The target is an FxLYD domain-containing protein from Lentilactobacillus parafarraginis, possibly just one domain of it: MKTIRFKQTKNDYGYKTYSANVKNTTDFSFKSFSVNVKLLNANKTVIDTQPIFINDWDKGQTNRFEFTTNKRFSNYNIVKDLVD

The starting binder is a nanobody, numbered sequentially along its chain: QVQLQESGGGLVQAGGSLRLSCAASGRDSSLWVMGWFRQAPGKEREFVTAIIRSGRTTNYADSVKGRFTISRDNAKNTAYLQMNSLKPEDTAVYYCAGLSSSSRYFSYSYLYWGQGTQVTVSS

The site is mostly β-strand. At its centre, target Phe53 meets binder Trp32 and Val33 from CDR1, Ala50 and Thr58 from CDR2, and Phe106 from CDR3. CDR2 also reaches the target's C-terminal strand around Asp81 and Leu82, while CDR3 runs past target Asn55 toward Arg64 and Thr68. All structures and changes in binding described here come from computation, not experiment. Each mutant is built from the running best and compared with it.

The first mutant, p.Ile52Met/p.Tyr105Lys, is predicted to impair binding. Binder Ile52 in CDR2 rests against target Leu82, and binder Tyr105 in CDR3 against target Arg64. The mutant cannot be placed reliably, so its contacts are unknown. Lysine beside arginine may be repelled, and methionine may fit less snugly than branched isoleucine.

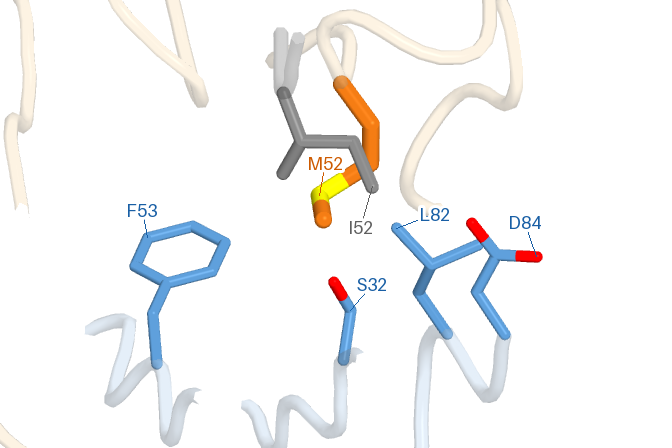
The p.Ile52Met mutation near target Phe53, Leu82 and Asp84, with the old side chain gray, the new one orange and target residues blue. In every panel, a dashed line is a polar contact in that particular model; the description keeps to bonds found in a majority of the models.

For p.Ser54Tyr/p.Ser107Arg, the predicted effect is negative. Binder Ser54 in CDR2 has no consistent partner, whereas Ser107 in CDR3 hydrogen-bonds to target Glu66. Arginine might in principle pair with that glutamate, but no dependable pose emerges. Either enlarged side chain could be too bulky.

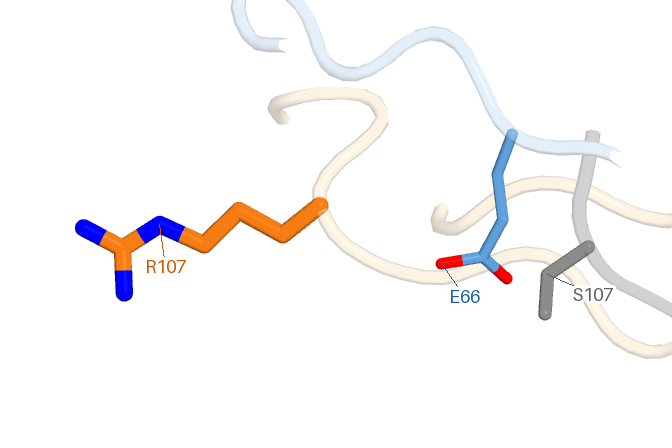
The p.Ser107Arg mutation beside target Glu66, with the mutant overlaid on the earlier pose.

The p.Thr58Ser/p.Tyr108Arg mutant is predicted to improve binding and becomes the running best. Binder position 58 trades threonine's contact with target Phe53 for a serine hydrogen bond to target Asp81. In CDR3, Tyr108 lies against target Thr68, while its arginine replacement lies against target Tyr15. Binder Arg104 gains a hydrogen bond to target Asn63, although the backbone bonds from binder Ser103 and Arg104 to target Asn55 disappear. Either new contact could account for the gain.

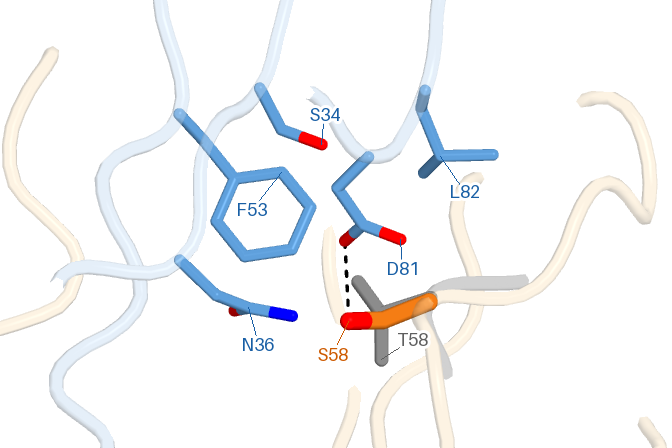
The p.Thr58Ser mutation among target Asn36, Phe53, Asp81 and Leu82.

With p.Arg56Gly/p.Ser58Thr, the predicted effect is strongly negative. Binder Arg56 in CDR2 leans on target Leu82, hydrogen-bonds to the Val83 backbone and forms a salt bridge with Asp84. Glycine has no side chain to do this, and restoring threonine may cost the bond to target Asp81. The pose becomes uncertain. Since the starting design accommodates Thr58, losing the arginine is the likelier cause.

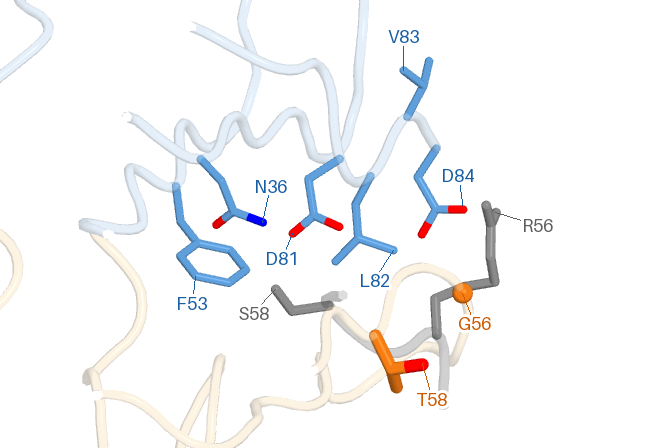
The p.Arg56Gly/p.Ser58Thr mutations near target Phe53 and Asp81 to Asp84, overlaid on the earlier pose.

Combining p.Ser54Tyr/p.Arg56Met is predicted to be highly damaging. Binder Ser54 only grazes target Asp84. Methionine keeps much of Arg56's length but lacks its charge and hydrogen-bond donors, and the mutant finds no clear placement. A hydrophobic chain seems a poor partner for this acidic terminus, though the tyrosine may share the blame.

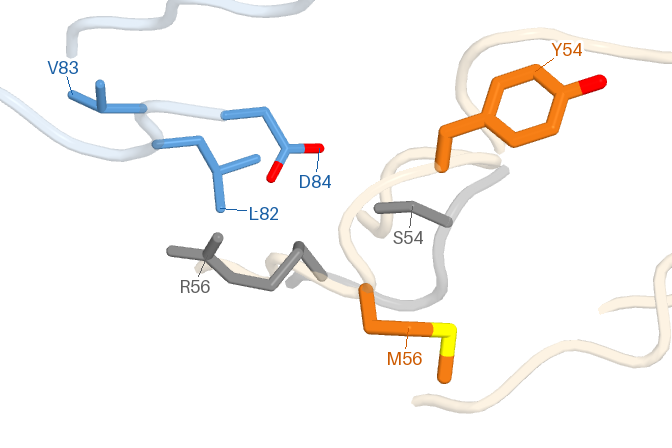
The p.Ser54Tyr/p.Arg56Met mutations by target Leu82, Val83 and Asp84, overlaid on the earlier pose.

Next, p.Thr57Glu/p.Ser58Leu is predicted to impair binding severely. Binder Thr57 in CDR2 just brushes target Leu82, and Ser58 bonds to target Asp81. The new arrangement is unresolved, but leucine has no hydroxyl for that bond, and glutamate adds negative charge near an already acidic strand.

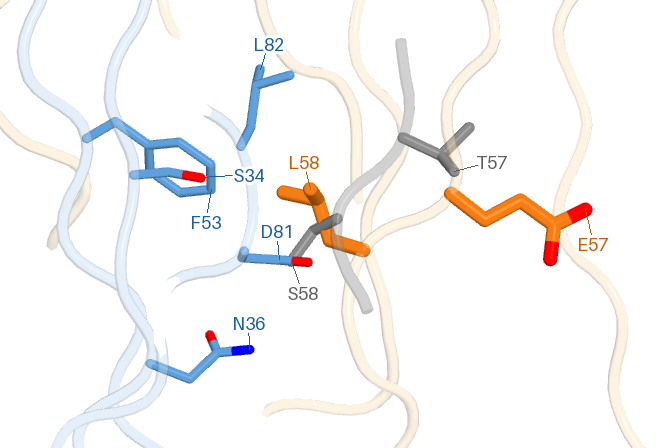
The p.Thr57Glu/p.Ser58Leu mutations near target Phe53, Asp81 and Leu82.

The predicted effect of p.Phe106Asp/p.Arg108Ile is sharply negative. Binder Phe106 covers target Pro51 and Phe53, a hydrophobic patch where a carboxylate would be costly to bury. Isoleucine may also be too short to replace binder Arg108 against target Tyr15. Without a trustworthy pose, both explanations remain inferences.

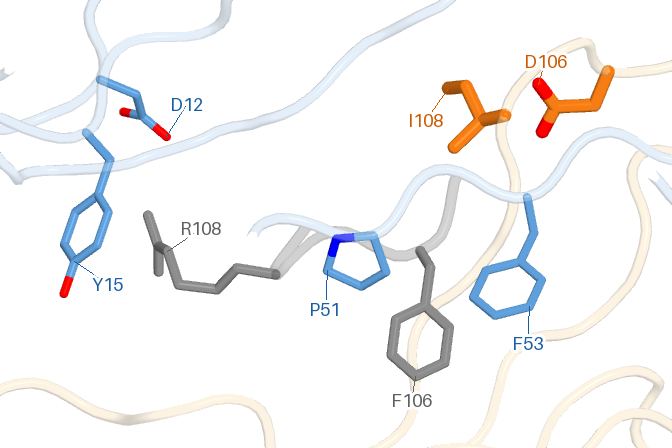
The p.Phe106Asp/p.Arg108Ile mutations with target Asp12, Tyr15, Pro51 and Phe53, overlaid on the earlier pose.

Within CDR3, p.Ser101Ile/p.Arg104Leu is predicted to be very damaging. Binder Ser101 lightly contacts target Asn55, while Arg104 lies along target Asn63 and hydrogen-bonds to it. The mutant has no settled position on the target. Both mutations put hydrophobic groups beside asparagines, which plausibly suit polar partners better.

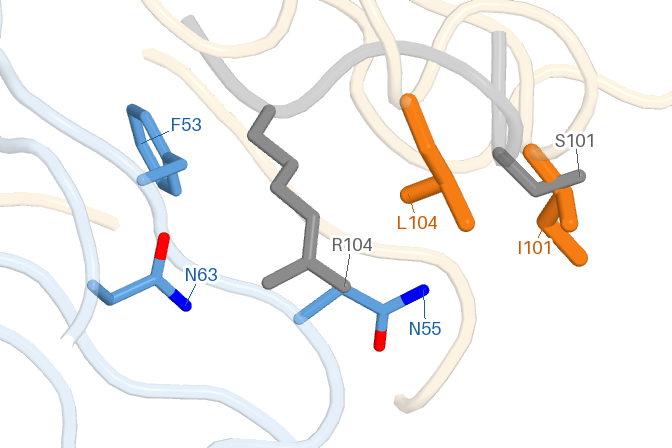
The p.Ser101Ile/p.Arg104Leu mutations near target Phe53, Asn55 and Asn63, overlaid on the earlier pose.

The p.Phe106Met/p.Tyr110Asn mutant is predicted to improve binding greatly and is carried forward as the running best. Binder Met106 still covers target Pro51 and Phe53, and now pairs its backbone with that of Phe53. Binder Asn110, also in CDR3, gives up the tyrosine's hydrogen bond to target Glu66 and finds no lasting partner. The backbone bonds from binder Ser103 and Arg104 to target Asn55 return, while Arg104 loses a side-chain bond to target Asn63 and binder Ile52 shifts from target Phe53 to Asp84. Flexible methionine may let the loop settle along the strand, but removing the tyrosine could also help.

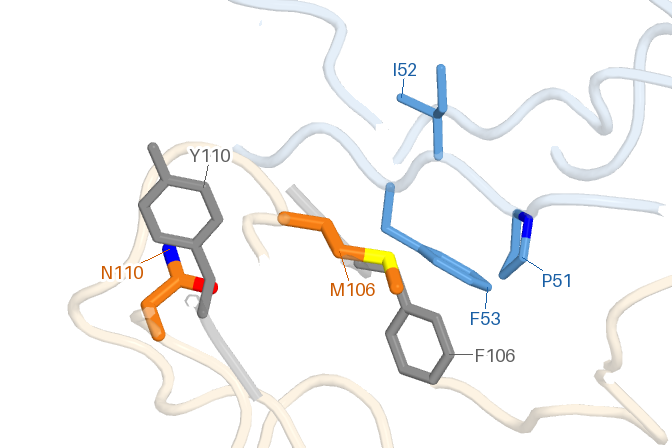
The p.Phe106Met/p.Tyr110Asn mutations with target Pro51, Ile52 and Phe53, and the earlier binder overlaid on the new pose.

For p.Val33Ile/p.Arg56Gly, the predicted effect is heavily negative. Binder Ile33 contacts target Phe53 just as valine does. Gly56 only skims target Leu82, and the arginine's bonds to target Val83 and Asp84 are gone. A hydrogen bond gained between binder Ser107 and target Glu66 does not compensate. The contacts point to the missing arginine, although the mutations are not separated.

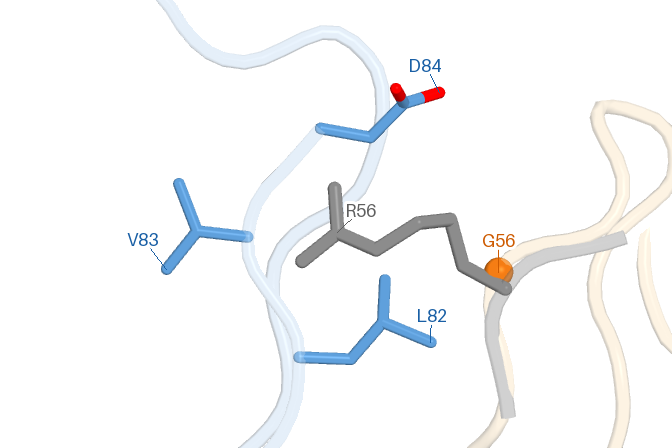
The p.Arg56Gly mutation beside target Leu82, Val83 and Asp84.

The p.Leu99His/p.Arg104Leu pair is predicted to impair binding substantially, and its pose is unreliable. Binder Leu99 in CDR3 sits at the fringe of target Phe53. Binder Arg104 now bonds to target Asn55 and Asn63 through its backbone, which leucine could also do, so the contacts do not explain the loss. Either residue may help shape the loop.

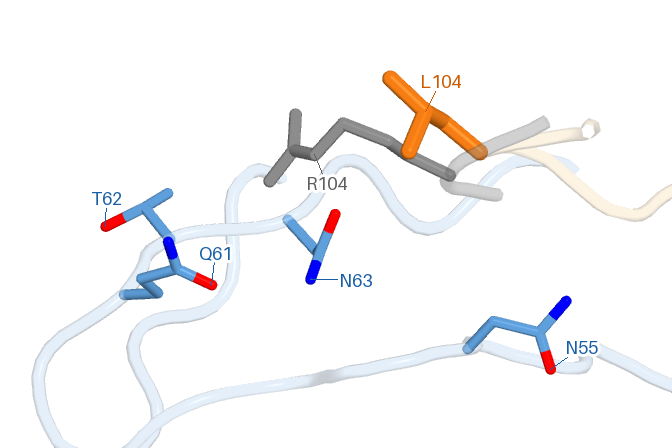
The p.Arg104Leu mutation near target Asn55, Gln61, Thr62 and Asn63.

Introducing p.Asn59Tyr/p.Tyr105Trp is predicted to be severely damaging. Binder Asn59 in CDR2 hydrogen-bonds to target Asn36 and Asp81, engaging the latter through its backbone too. Tyrosine is unlikely to reproduce that compact geometry, and tryptophan may crowd target Arg64, where binder Tyr105 sits. No convincing complex is modelled to distinguish these possibilities.

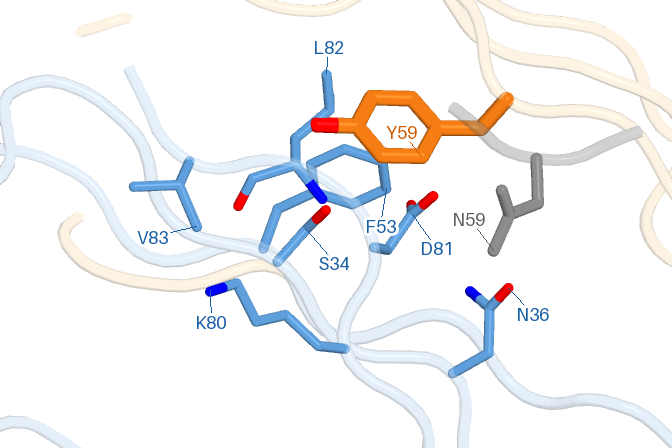
The p.Asn59Tyr mutation among target Asn36, Phe53 and Asp81, overlaid on the earlier pose.

With p.Asn59Arg/p.Met106Leu, the predicted effect is strongly negative and the placement again doubtful. Arginine complements the charge of target Asp81 but may be too long to bridge it to Asn36 as binder Asn59 does. Leucine remains hydrophobic, yet its branching could fit target Pro51 and Phe53 less well than binder Met106.

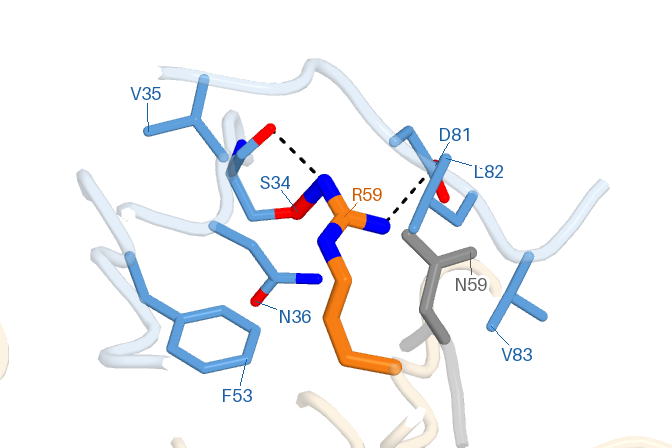
The p.Asn59Arg mutation among target Ser34, Asn36, Phe53 and Asp81.

The p.Trp32Arg/p.Ile52Thr mutant is predicted to impair binding. Binder Trp32 spreads over target Ser32, Phe53, Ile54 and Asn55. Arginine keeps only Asn55, adding a hydrogen bond to the target's Lys31 backbone and a salt bridge to its Asp56. Binder Thr52 retains isoleucine's contact with target Asp84, hydrogen-bonds to it and reaches Leu82. Meanwhile, binder Ser58 loses its bond to target Asp81, and binder Ser100 replaces Ser101 in bonding to target Asn55. The new polar contacts apparently cannot repay the lost aromatic surface.

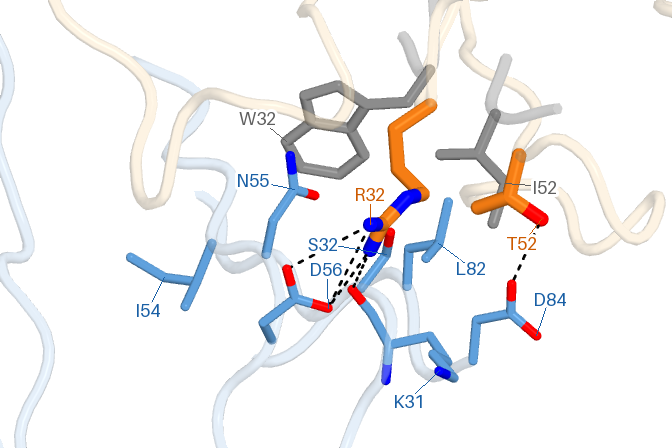
The p.Trp32Arg/p.Ile52Thr mutations with target Lys31, Asn55, Asp56, Leu82 and Asp84.

In CDR1, p.Trp32Thr/p.Val33Leu is predicted to be damaging. Binder Leu33 preserves valine's contact with target Phe53, but Thr32 reaches only target Asn55, to which binder Ser101 loses its backbone bond. Threonine seems too small to stand in for the broad indole ring.

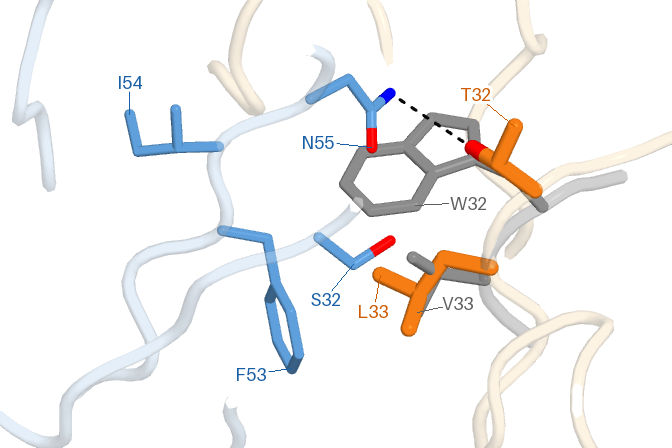
The p.Trp32Thr/p.Val33Leu mutations against target Ser32, Phe53, Ile54 and Asn55.

The predicted effect of p.Thr57Ser/p.Ser101Pro is markedly negative. Binder Ser57 drops threonine's faint contact with target Leu82, while Pro101 keeps the backbone bond to target Asn55. The larger changes lie elsewhere: binder Arg56 loses its salt bridge to target Asp84, Ser58 loses its bond to target Asp81, and binder Ile52 moves from Asp84 to Phe53. A new salt bridge from framework Glu46 to target Lys71 does not offset this. Either mutation may shift CDR2 against the acidic strand.

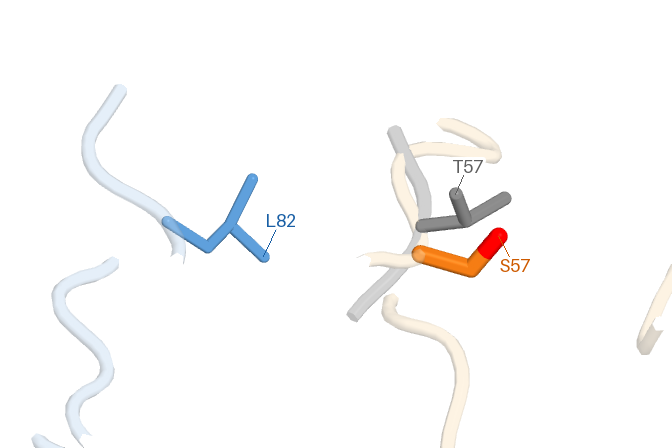
The p.Thr57Ser mutation beside target Leu82.

The p.Ser103Thr/p.Tyr105Glu mutant is predicted to impair binding greatly. Binder Thr103 retains serine's backbone bond to target Asn55. Binder Glu105 still lies against target Arg64, bonds to its backbone and touches Asn63, but forms no salt bridge. Binder Arg104 loses its backbone bond to target Asn63. These modest changes hardly explain so large a loss, though tyrosine's flat ring may suit the arginine better than a carboxylate does.

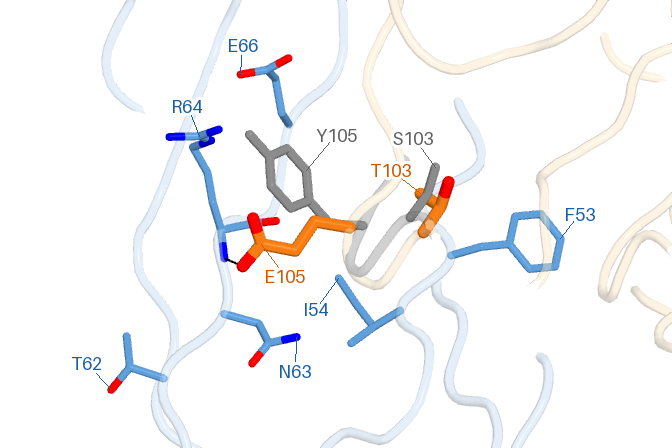
The p.Ser103Thr/p.Tyr105Glu mutations near target Ile54, Asn63, Arg64 and Glu66.

The p.Trp32Asp/p.Arg108Lys combination is predicted to be highly damaging. Binder Asp32 abandons tryptophan's broad footprint and scarcely reaches target Asn55, to which binder Ser101 no longer bonds. In the running best, Arg108 forms a salt bridge with target Asp12 and rests on Tyr15 and Thr68, whereas lysine only grazes Asp12, Glu66 and Thr68. Charge alone seems insufficient without arginine's reach and flat guanidinium group, although both mutations shed contacts.

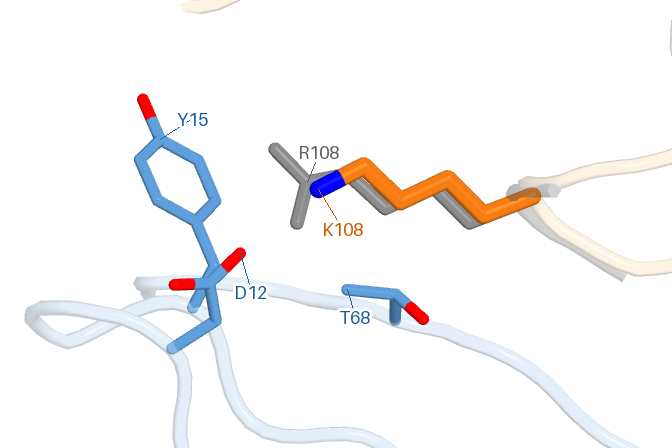
The p.Arg108Lys mutation with target Asp12, Tyr15 and Thr68.

The best design overall is p.Thr58Ser/p.Phe106Met/p.Tyr108Arg/p.Tyr110Asn, which has a confidently modelled interface and is predicted to bind far better than the start: QVQLQESGGGLVQAGGSLRLSCAASGRDSSLWVMGWFRQAPGKEREFVTAIIRSGRTSNYADSVKGRFTISRDNAKNTAYLQMNSLKPEDTAVYYCAGLSSSSRYMSRSNLYWGQGTQVTVSS

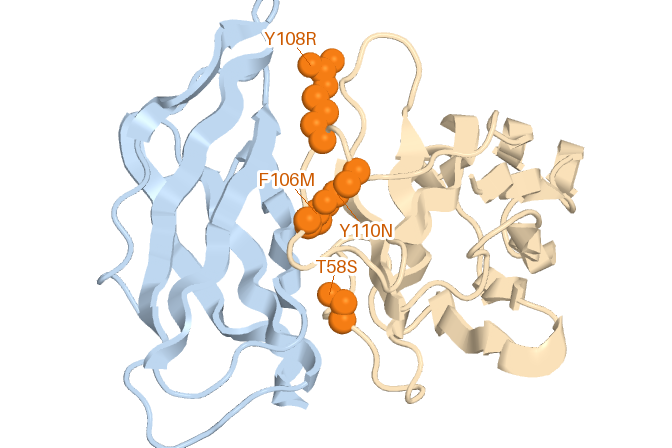
The final complex, with the target pale blue, the binder pale orange and side chains that differ from the start shown as orange spheres.

The predictions favor a hydrophobic centre flanked by well-fitted polar contacts, with the caveat that every mutation is tested in a pair. Around target Phe53 and Pro51, they favor a broad aromatic at binder position 32, flexible methionine at 106, and the existing Val33, Phe47 and Ala50. Toward the target's acidic C-terminal strand, they favor arginine at binder 56 for Asp84, small polar serine at 58 for Asp81, and asparagine at 59 to link Asp81 with Asn36. In CDR3, they favor a backbone that bonds to target Phe53 and Asn55, with Arg104 retained, Tyr105 against target Arg64, and Arg108 spanning target Asp12, Tyr15 and Thr68. The tyrosine at binder 110 appears dispensable.

They weigh against removing the binder's arginines at 56, 104 or 108, shrinking Trp32, adding bulk at 54, 58 or 59, and placing acidic side chains at 32, 57, 105 or 106. Added polar contacts are not enough in these models when the central packing or the hold on target Asp81 and Asp84 is lost.